A strand edge on a protein surface poses a mixed problem: a binder has to satisfy the strand's exposed backbone while also finding partners for the greasy and charged side chains around it. The target here was the AfsA-related hotdog domain-containing protein from Streptomyces buecherae, possibly one domain of it, and the binder was a 64-residue miniprotein. All the structures, and all the effects on binding, were computed with a structure prediction model; none was measured.

Target sequence: MVVSEPAEAAPYGRFVTQLLASTYHRVFAAEGGDHLSGMLLLEAMRQTALLAAGRTYGLTPSRATMATSRVLFRARAEPGLPLTCTAVPGPLGRDAPQRPSVPVTVTLTQYGRRVAEATSTVLQDF

Starting binder sequence: NDDDDDDDEGALYRWEIFAERIEEDGDVIRARARFIDANGRASPWRTYLRIYDPDLGIFLFIEQ

In silico complex, binder last:
Amino acid sequence: MVVSEPAEAAPYGRFVTQLLASTYHRVFAAEGGDHLSGMLLLEAMRQTALLAAGRTYGLTPSRATMATSRVLFRARAEPGLPLTCTAVPGPLGRDAPQRPSVPVTVTLTQYGRRVAEATSTVLQDF
Amino acid sequence: NDDDDDDDEGALYRWEIFAERIEEDGDVIRARARFIDANGRASPWRTYLRIYDPDLGIFLFIEQ
Repeated sequence: MVVSEPAEAAPYGRFVTQLLASTYHRVFAAEGGDHLSGMLLLEAMRQTALLAAGRTYGLTPSRATMATSRVLFRARAEPGLPLTCTAVPGPLGRDAPQRPSVPVTVTLTQYGRRVAEATSTVLQDF
Repeated sequence: NDDDDDDDEGALYRWEIFAERIEEDGDVIRARARFIDANGRASPWRTYLRIYDPDLGIFLFIEQ
């Protein structure tokens, strides 16, 4: 788990987590910072999207997949500083083979500055 | 700002990612992803697996 438990309540339809700063430091230092930090940010957004869909609609995170994503990286994340991940799940639907399907918008911010944004679909795989 | 019709505006780069769970046990996730630069040039598709990295103590998508 690379994100904290959600700090914000679902009444506004959003879920807020934080990327654990110690994890970001270790990954950044080990890999030289460029390419692998993008992969860590992807994993953080994935975990937050699964939590958002799971808590909103009762999907089982271990059986769900963030199946399609378009991720825009807008700025470099500063290592050692908190990153906030926010996920907003859309309406529950079903894909063509009848799997539960949730669109989820995910944003990473640092000091209110957008680092990355994703539009994605969470599928319950069974 | 009014940027509702072009969501790649101001981006350093973007990723297009397709992920699927590839085993019935549910633990293995394969992602196919490509990187697209600011000029719209796309990289080749690359394959990643979500694998536990024991040195870092986390799961990461590792290029295959």

On the target, the strand running from Ala64 to Ala75 offered backbone for pairing and carried Arg70 and Arg74. Beside it lay a helix with greasy Met39 and Leu42 next to charged Glu43 and Arg46. At one end sat a loop with Asp125 and Phe126. In the starting model, the binder's first strand and the loop before it ran along the target strand: binder residues Leu12, Tyr13, Trp15, Ile17 and Ala19 all shared backbone hydrogen bonds with it. Binder Arg21 reached Asp125, and binder Arg50 reached Glu43.

Trial 1 combined Phe18→His and Asp55→Ala. Honestly, the double mutant looked like an improvement in the predictions, and it became the parent sequence. Phe18, on the binder's first strand, had packed on target Thr68; His18 touched Thr68 and Ala67 only lightly. Residue 55, in a loop, had no steady target contact before or after. Contacts alone did not explain the gain.

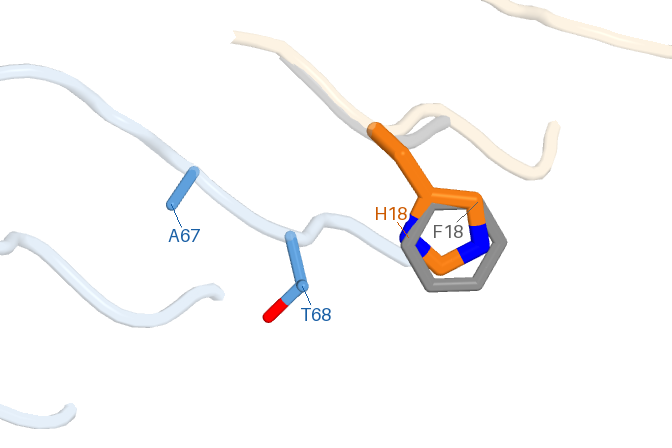
Close-up of Phe18→His, with the old side chain in gray, the new one in orange and target residues Ala67 and Thr68 in blue. In every panel, a dashed line is a polar contact in that particular model; the text follows the consensus of the predictions, so the two can differ.

Trial 2 combined Tyr13→Asn, Arg21→Lys, Glu24→Asp and Phe59→Met. Predicted verdict: strongly destabilizing for binding, so the parent sequence stayed. Tyr13 had packed on target Phe73 and shared backbone hydrogen bonds with it. Arg21 had paired with Asp125, packed on Phe126 and hydrogen-bonded to the backbone of Ser62 and Ala64. Glu24 had no steady contact, and Phe59 only grazed Glu43. The model could no longer place the binder reliably, so no new contacts can be read, and the four substitutions cannot be told apart.

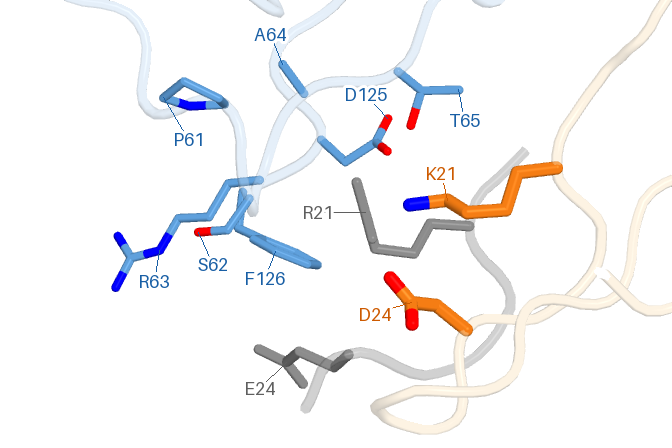
Close-up of Arg21→Lys and Glu24→Asp, with the variant laid onto the earlier design's pose, near target residues Arg63, Asp125 and Phe126.

Trial 3 combined Ala19→Trp and Glu20→His. For this variant on the binder, predicted affinity decreased relative to the parent sequence, which was kept. Ala19 had shared a backbone hydrogen bond with target Ala67. Trp19 lost it, packing instead on Leu42, Arg46 and Met66 and hydrogen-bonding to Ser69. Residue 20 had only brushed Thr65, and His20 had no steady contact. A likely reason is size: the bulky ring gained surface but seems to have cost the strand pairing.

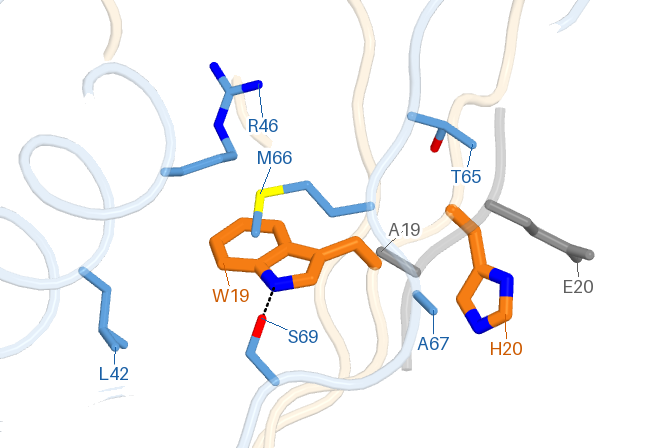
Close-up of Ala19→Trp and Glu20→His, with target residues Leu42, Arg46, Met66, Ala67 and Ser69.

Trial 4 combined Trp15→Val and Arg50→Tyr. Honestly, this pair looked like an improvement, at least as modelled, and it became the new parent sequence. Val15 kept the backbone hydrogen bonds with target Val71 and the packing on Phe73, but lost Trp15's contact with Met39. Tyr50, on the third strand, still packed on Arg46 but gave up the salt bridge with Glu43. The direct contacts mostly shrank, so they did not explain the gain, and neither substitution can claim it.

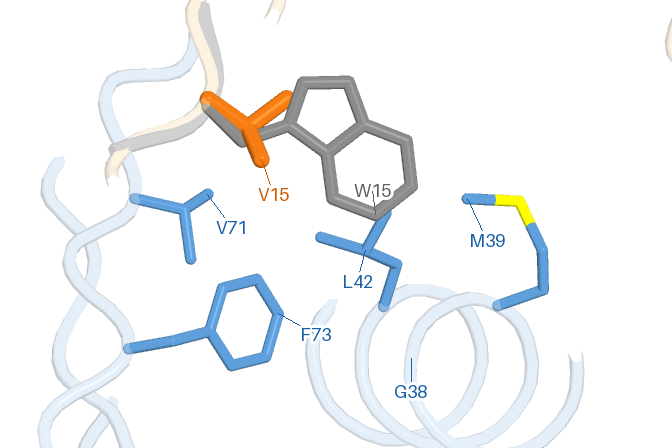
Close-up of Trp15→Val, with target residues Met39, Leu42, Val71 and Phe73.

Trial 5 combined Tyr13→Met and Ile29→Ala. Predicted verdict: strongly destabilizing for binding; the parent sequence was unchanged. Met13 kept the backbone hydrogen bonds with target Phe73 but lost the side-chain packing on it. Ala29 lost the light touch Ile29 had made on Ala64 and Thr65. Arg21 also lost its hydrogen bond to the backbone of Ala64. These losses look too modest to explain so large a drop.

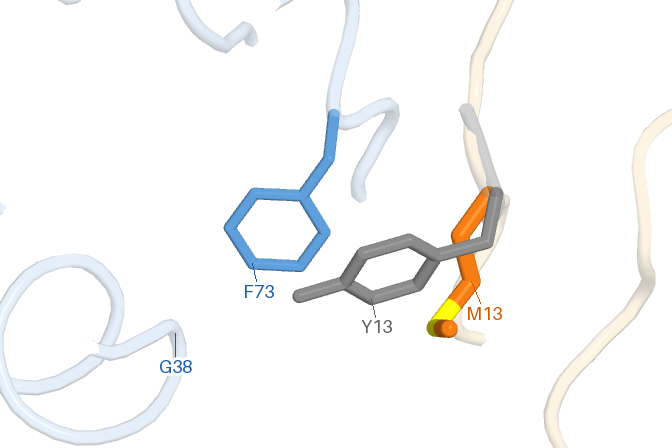
Close-up of Tyr13→Met, with target residues Gly38 and Phe73.

Trial 6 combined Asp8→Gly, Gly10→Phe, Ala11→Gln and Glu20→Pro. Affinity was predicted to decrease relative to the parent sequence, which stayed in place. Phe10 gained packing on target Arg74 and Ala75, but Gln11 lost Ala11's contact with Leu72, and Gly8 lost a faint one there. Pro20 made a backbone hydrogen bond to Arg99. Nearby, Ile17 lost its packing on Ser69, and Arg21 its hydrogen bond to the backbone of Ser62. Proline, which lacks a backbone N–H, may have disturbed the strand, but four changes came together.

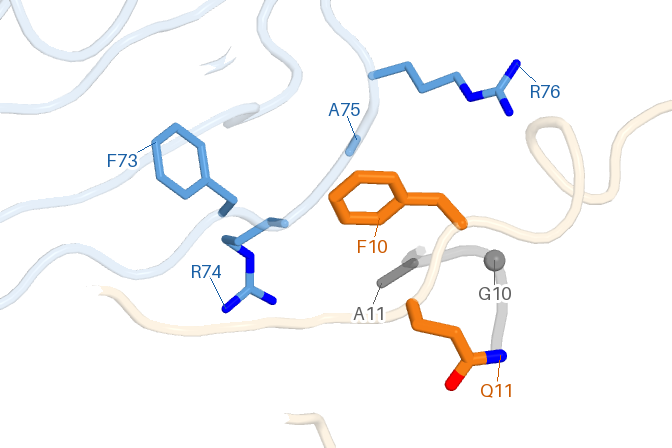
Close-up of Gly10→Phe and Ala11→Gln, with the old binder laid onto the new pose, near target residues Phe73, Arg74, Ala75 and Arg76.

Trial 7 combined Val28→Ala and Ile62→Thr. The computed result looked like a step backward, and the parent sequence remained. Neither position, on the second and fourth strands, had a steady target contact before or after. The one change at the interface was that binder Asp25 stopped packing on target Phe126. The contacts barely explain the decline; a smaller and a more polar side chain may have weakened the binder's own packing.

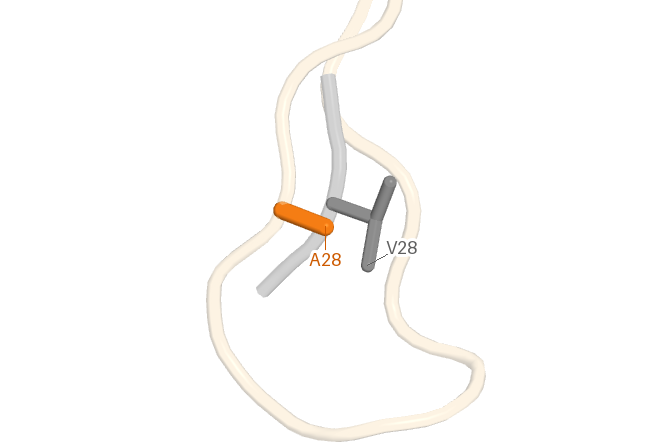
Close-up of Val28→Ala, where no target residue is close enough to be drawn.

Trial 8 combined Arg21→Gln and Phe35→Gln. Predicted verdict: destabilizing for binding; the parent sequence held. Gln21 kept a hydrogen bond to the backbone of target Ser62 but lost the one to Ala64, the salt bridge with Asp125 and the packing on Arg63, Asp125 and Phe126. Residue 35 had no steady target contact either way. The likely reason is charge: neutral glutamine cannot form a salt bridge with Asp125.

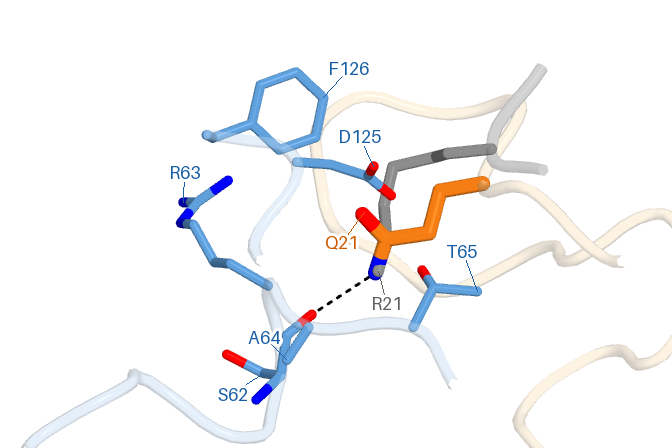
Close-up of Arg21→Gln, with target residues Ser62, Ala64, Asp125 and Phe126.

Trial 9 combined Arg32→Lys and Tyr50→Arg. Predicted affinity matched that of the parent sequence, which was not replaced. Residue 32 had no steady target contact. Arg50 restored the salt bridge with target Glu43 and still packed on Arg46, but it also brought two positive charges close together. Attraction and repulsion may roughly have cancelled.

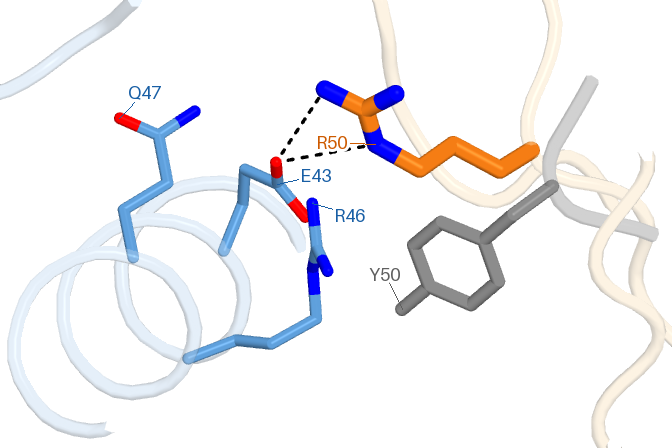
Close-up of Tyr50→Arg, with target residues Glu43, Arg46 and Gln47.

Trial 10 combined Glu20→Lys and Arg21→Gln. Honestly, the model made this look like a step backward, and the parent sequence stayed. Gln21 kept its hydrogen bond to the backbone of target Ser62 and packed on Arg63, Thr65 and Phe126, but the salt bridge with Asp125 was gone. Lys20 only grazed Asp125. Binder Glu24 gained a salt bridge with Arg63. It seems that a positive charge next door did not replace the one at position 21.

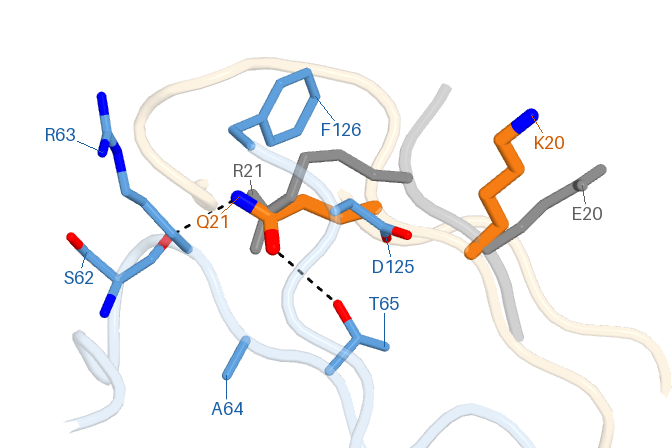
Close-up of Arg21→Gln and Glu20→Lys, with target residues Ser62, Arg63, Thr65, Asp125 and Phe126.

Trial 11 combined Glu9→Phe, Tyr13→Gly, Ile29→Leu and Asn39→Asp. Predicted verdict: stabilizing for binding, and this became the parent sequence. Glu9 had no steady contact; Phe9 packed on target Gly38, Met39 and Leu42. Gly13 kept the backbone hydrogen bonds with Phe73 without Tyr13's packing. Leu29 packed on Thr65, and residue 39 stayed out of contact. The binder also shifted, and Leu12 lost its backbone hydrogen bonds with Phe73. Phe9's greasy contacts are a plausible source of the gain, though no trial isolated them.

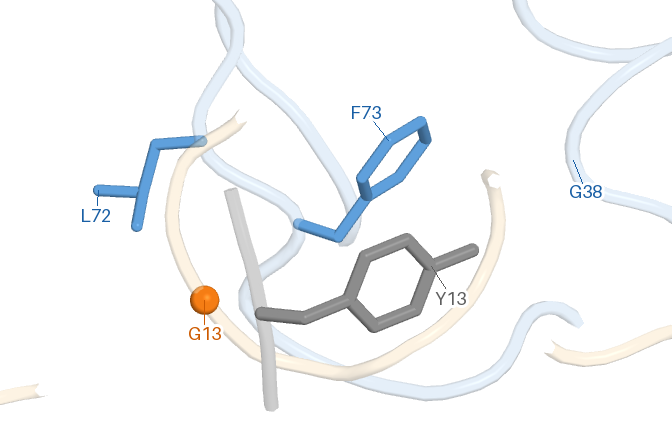
Close-up of Tyr13→Gly, with target residues Gly38, Leu72 and Phe73.

Trial 12 combined Phe9→Trp and Val15→Pro. Affinity was predicted to decrease greatly relative to the parent sequence, which was retained. Phe9 had packed on target Gly38, Met39 and Leu42, while Val15 had paired backbone to backbone with Val71 and packed on Val71 and Phe73. The binder's placement became unreliable. Proline's missing N–H probably made it a poor residue for a paired strand, but the effect of Trp9 cannot be separated.

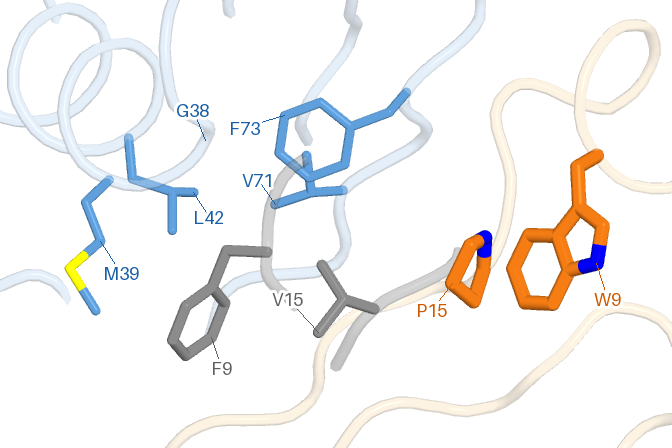
Close-up of Phe9→Trp and Val15→Pro, with the variant laid onto the earlier design's pose, near target residues Met39, Leu42, Val71 and Phe73.

Trial 13 combined Val15→Trp and Glu63→Leu. In the predictions this looked like an improvement, and it became the parent sequence. Trp15 kept the backbone hydrogen bonds with target Val71 and the packing on Phe73, but no longer packed on Val71's side chain. Residue 63, on the fourth strand, had no steady target contact. The contacts did not explain the gain, and trial 4, which also gained, had made the opposite change at position 15.

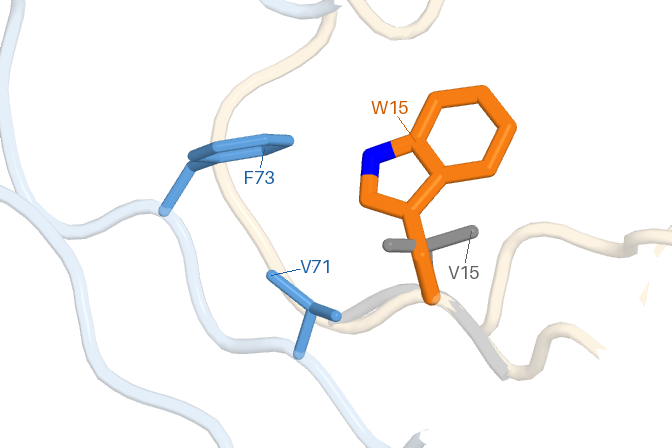
Close-up of Val15→Trp, with target residues Val71 and Phe73.

Trial 14 combined Asn1→Arg and Arg21→Leu. Predicted verdict: strongly destabilizing for binding; the parent sequence stayed. Leu21 still packed on target Asp125 but lost the salt bridge with it, the hydrogen bond to the backbone of Ala64 and the packing on Phe126. Residue 1 had no steady contact. Again the likely reason is lost charge: leucine put a greasy group against an acid.

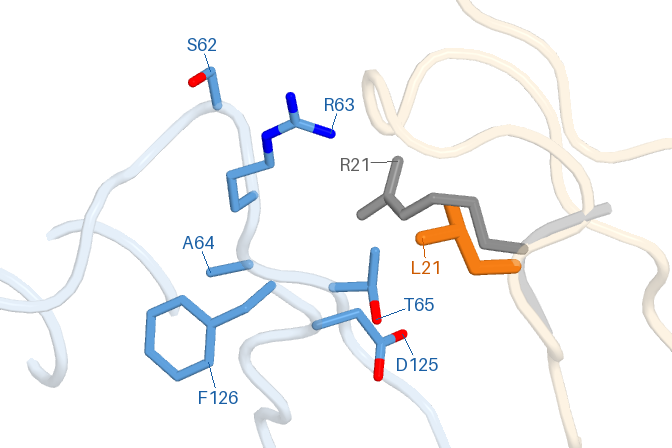
Close-up of Arg21→Leu, with target residues Ala64, Asp125 and Phe126.

Trial 15 combined Leu12→Gln and Glu16→Leu. Predicted affinity decreased greatly relative to the parent sequence, which was kept. Leu12 had packed on target Phe73, Ala75 and Arg76, and Glu16 had formed a salt bridge with Arg70. The model no longer placed the binder reliably. Leucine cannot pair with Arg70, which may have contributed, but the two substitutions were not separated.

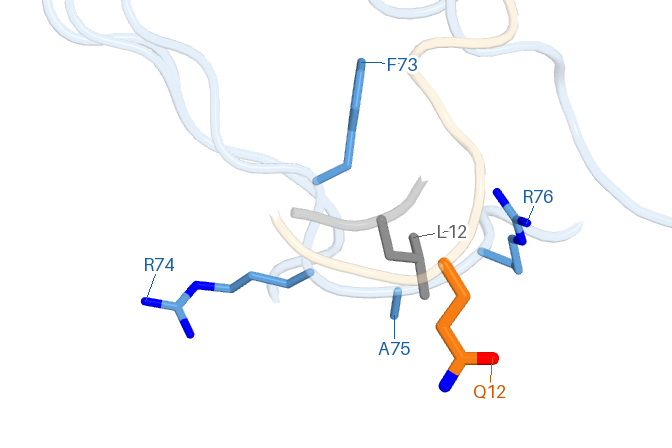
Close-up of Leu12→Gln, with the variant laid onto the earlier design's pose, near target residues Phe73, Ala75 and Arg76.

Trial 16 combined Asp25→Pro and Ile58→His. Honestly, as computed, this looked like a large step backward, and the parent sequence remained. Asp25 had packed on target Phe126; Pro25 only skimmed Ser62 and Arg63. His58 moved from Glu43 to Val2. The binder shifted, and Arg21 lost its packing on Phe126. Losing contact with Phe126 from two positions may have contributed.

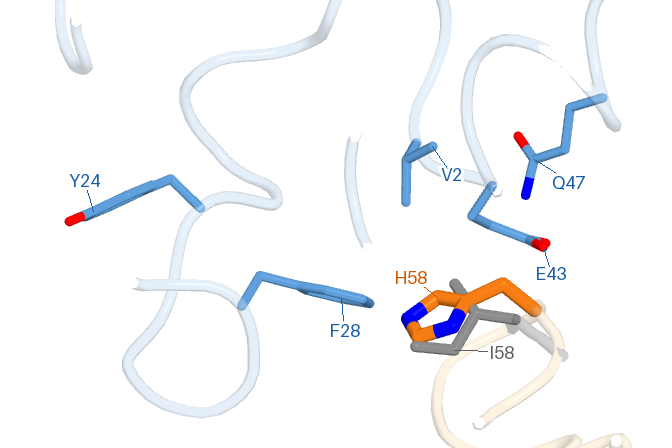
Close-up of Ile58→His, with target residues Val2, Phe28, Glu43 and Gln47.

Trial 17 combined Asp25→Arg and Tyr50→Glu. Predicted verdict: neutral for binding, so the parent sequence was not replaced. Arg25 still packed on target Phe126, though near the like charge of Arg63. Glu50 lost Tyr50's slight touch on Glu43 and Arg46, while Gly57 gained a backbone hydrogen bond to Gln47. Keeping the Phe126 contact may have helped offset the unfavorable charge.

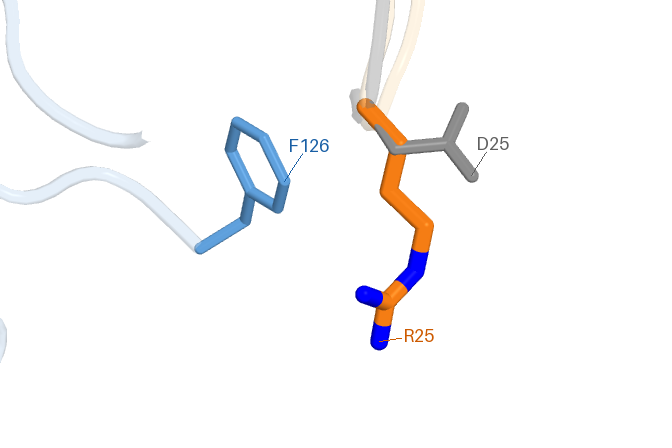
Close-up of Asp25→Arg, with target residue Phe126.

The best design overall was therefore the one from trial 13, predicted to bind far better than the starting binder.

Final binder sequence: NDDDDDDDFGALGRWEIHAERIEEDGDVLRARARFIDADGRASPWRTYLYIYDPALGIFLFILQ

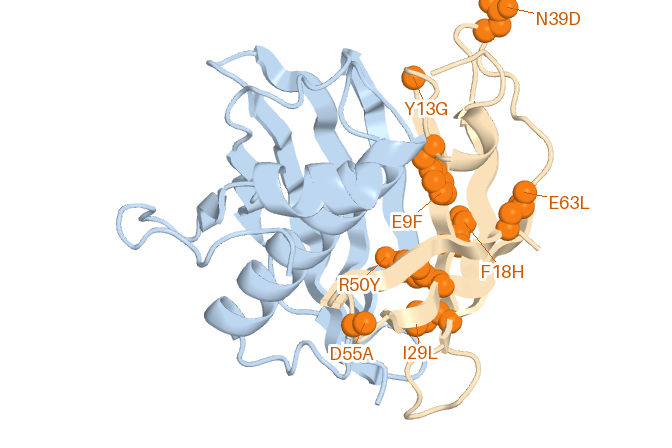
The whole final complex, with the target in pale blue, the binder in pale orange and the side chains that differ from the start as orange spheres.

What did this target want from a binder? The predictions favored a first strand that kept its backbone pairing with Phe73, Val71, Ser69 and Ala67. Position 15 accepted Val or Trp, but the variant with Pro failed badly. Position 19 favored small Ala over Trp, and Gly served at 13 in the best design. Arg at 21 had the most consistent support: variants with Lys, Gln or Leu there all fell, though always alongside another change. It met Asp125 with opposite charge.

Around that core, the predictions favored greasy Phe9 against Met39 and Leu42, Leu12 near Phe73 and Ala75, and acidic Glu16 facing Arg70, although these roles were never tested singly. Position 25 favored a side chain that reached Phe126, whether Asp or Arg, over Pro. Position 50 tolerated Arg, Tyr or Glu, so it mattered less. The things to avoid were proline in the pairing strand, loss of the positive charge at 21, and careless trimming of residues such as Val28 and Ile62, which never touched the target.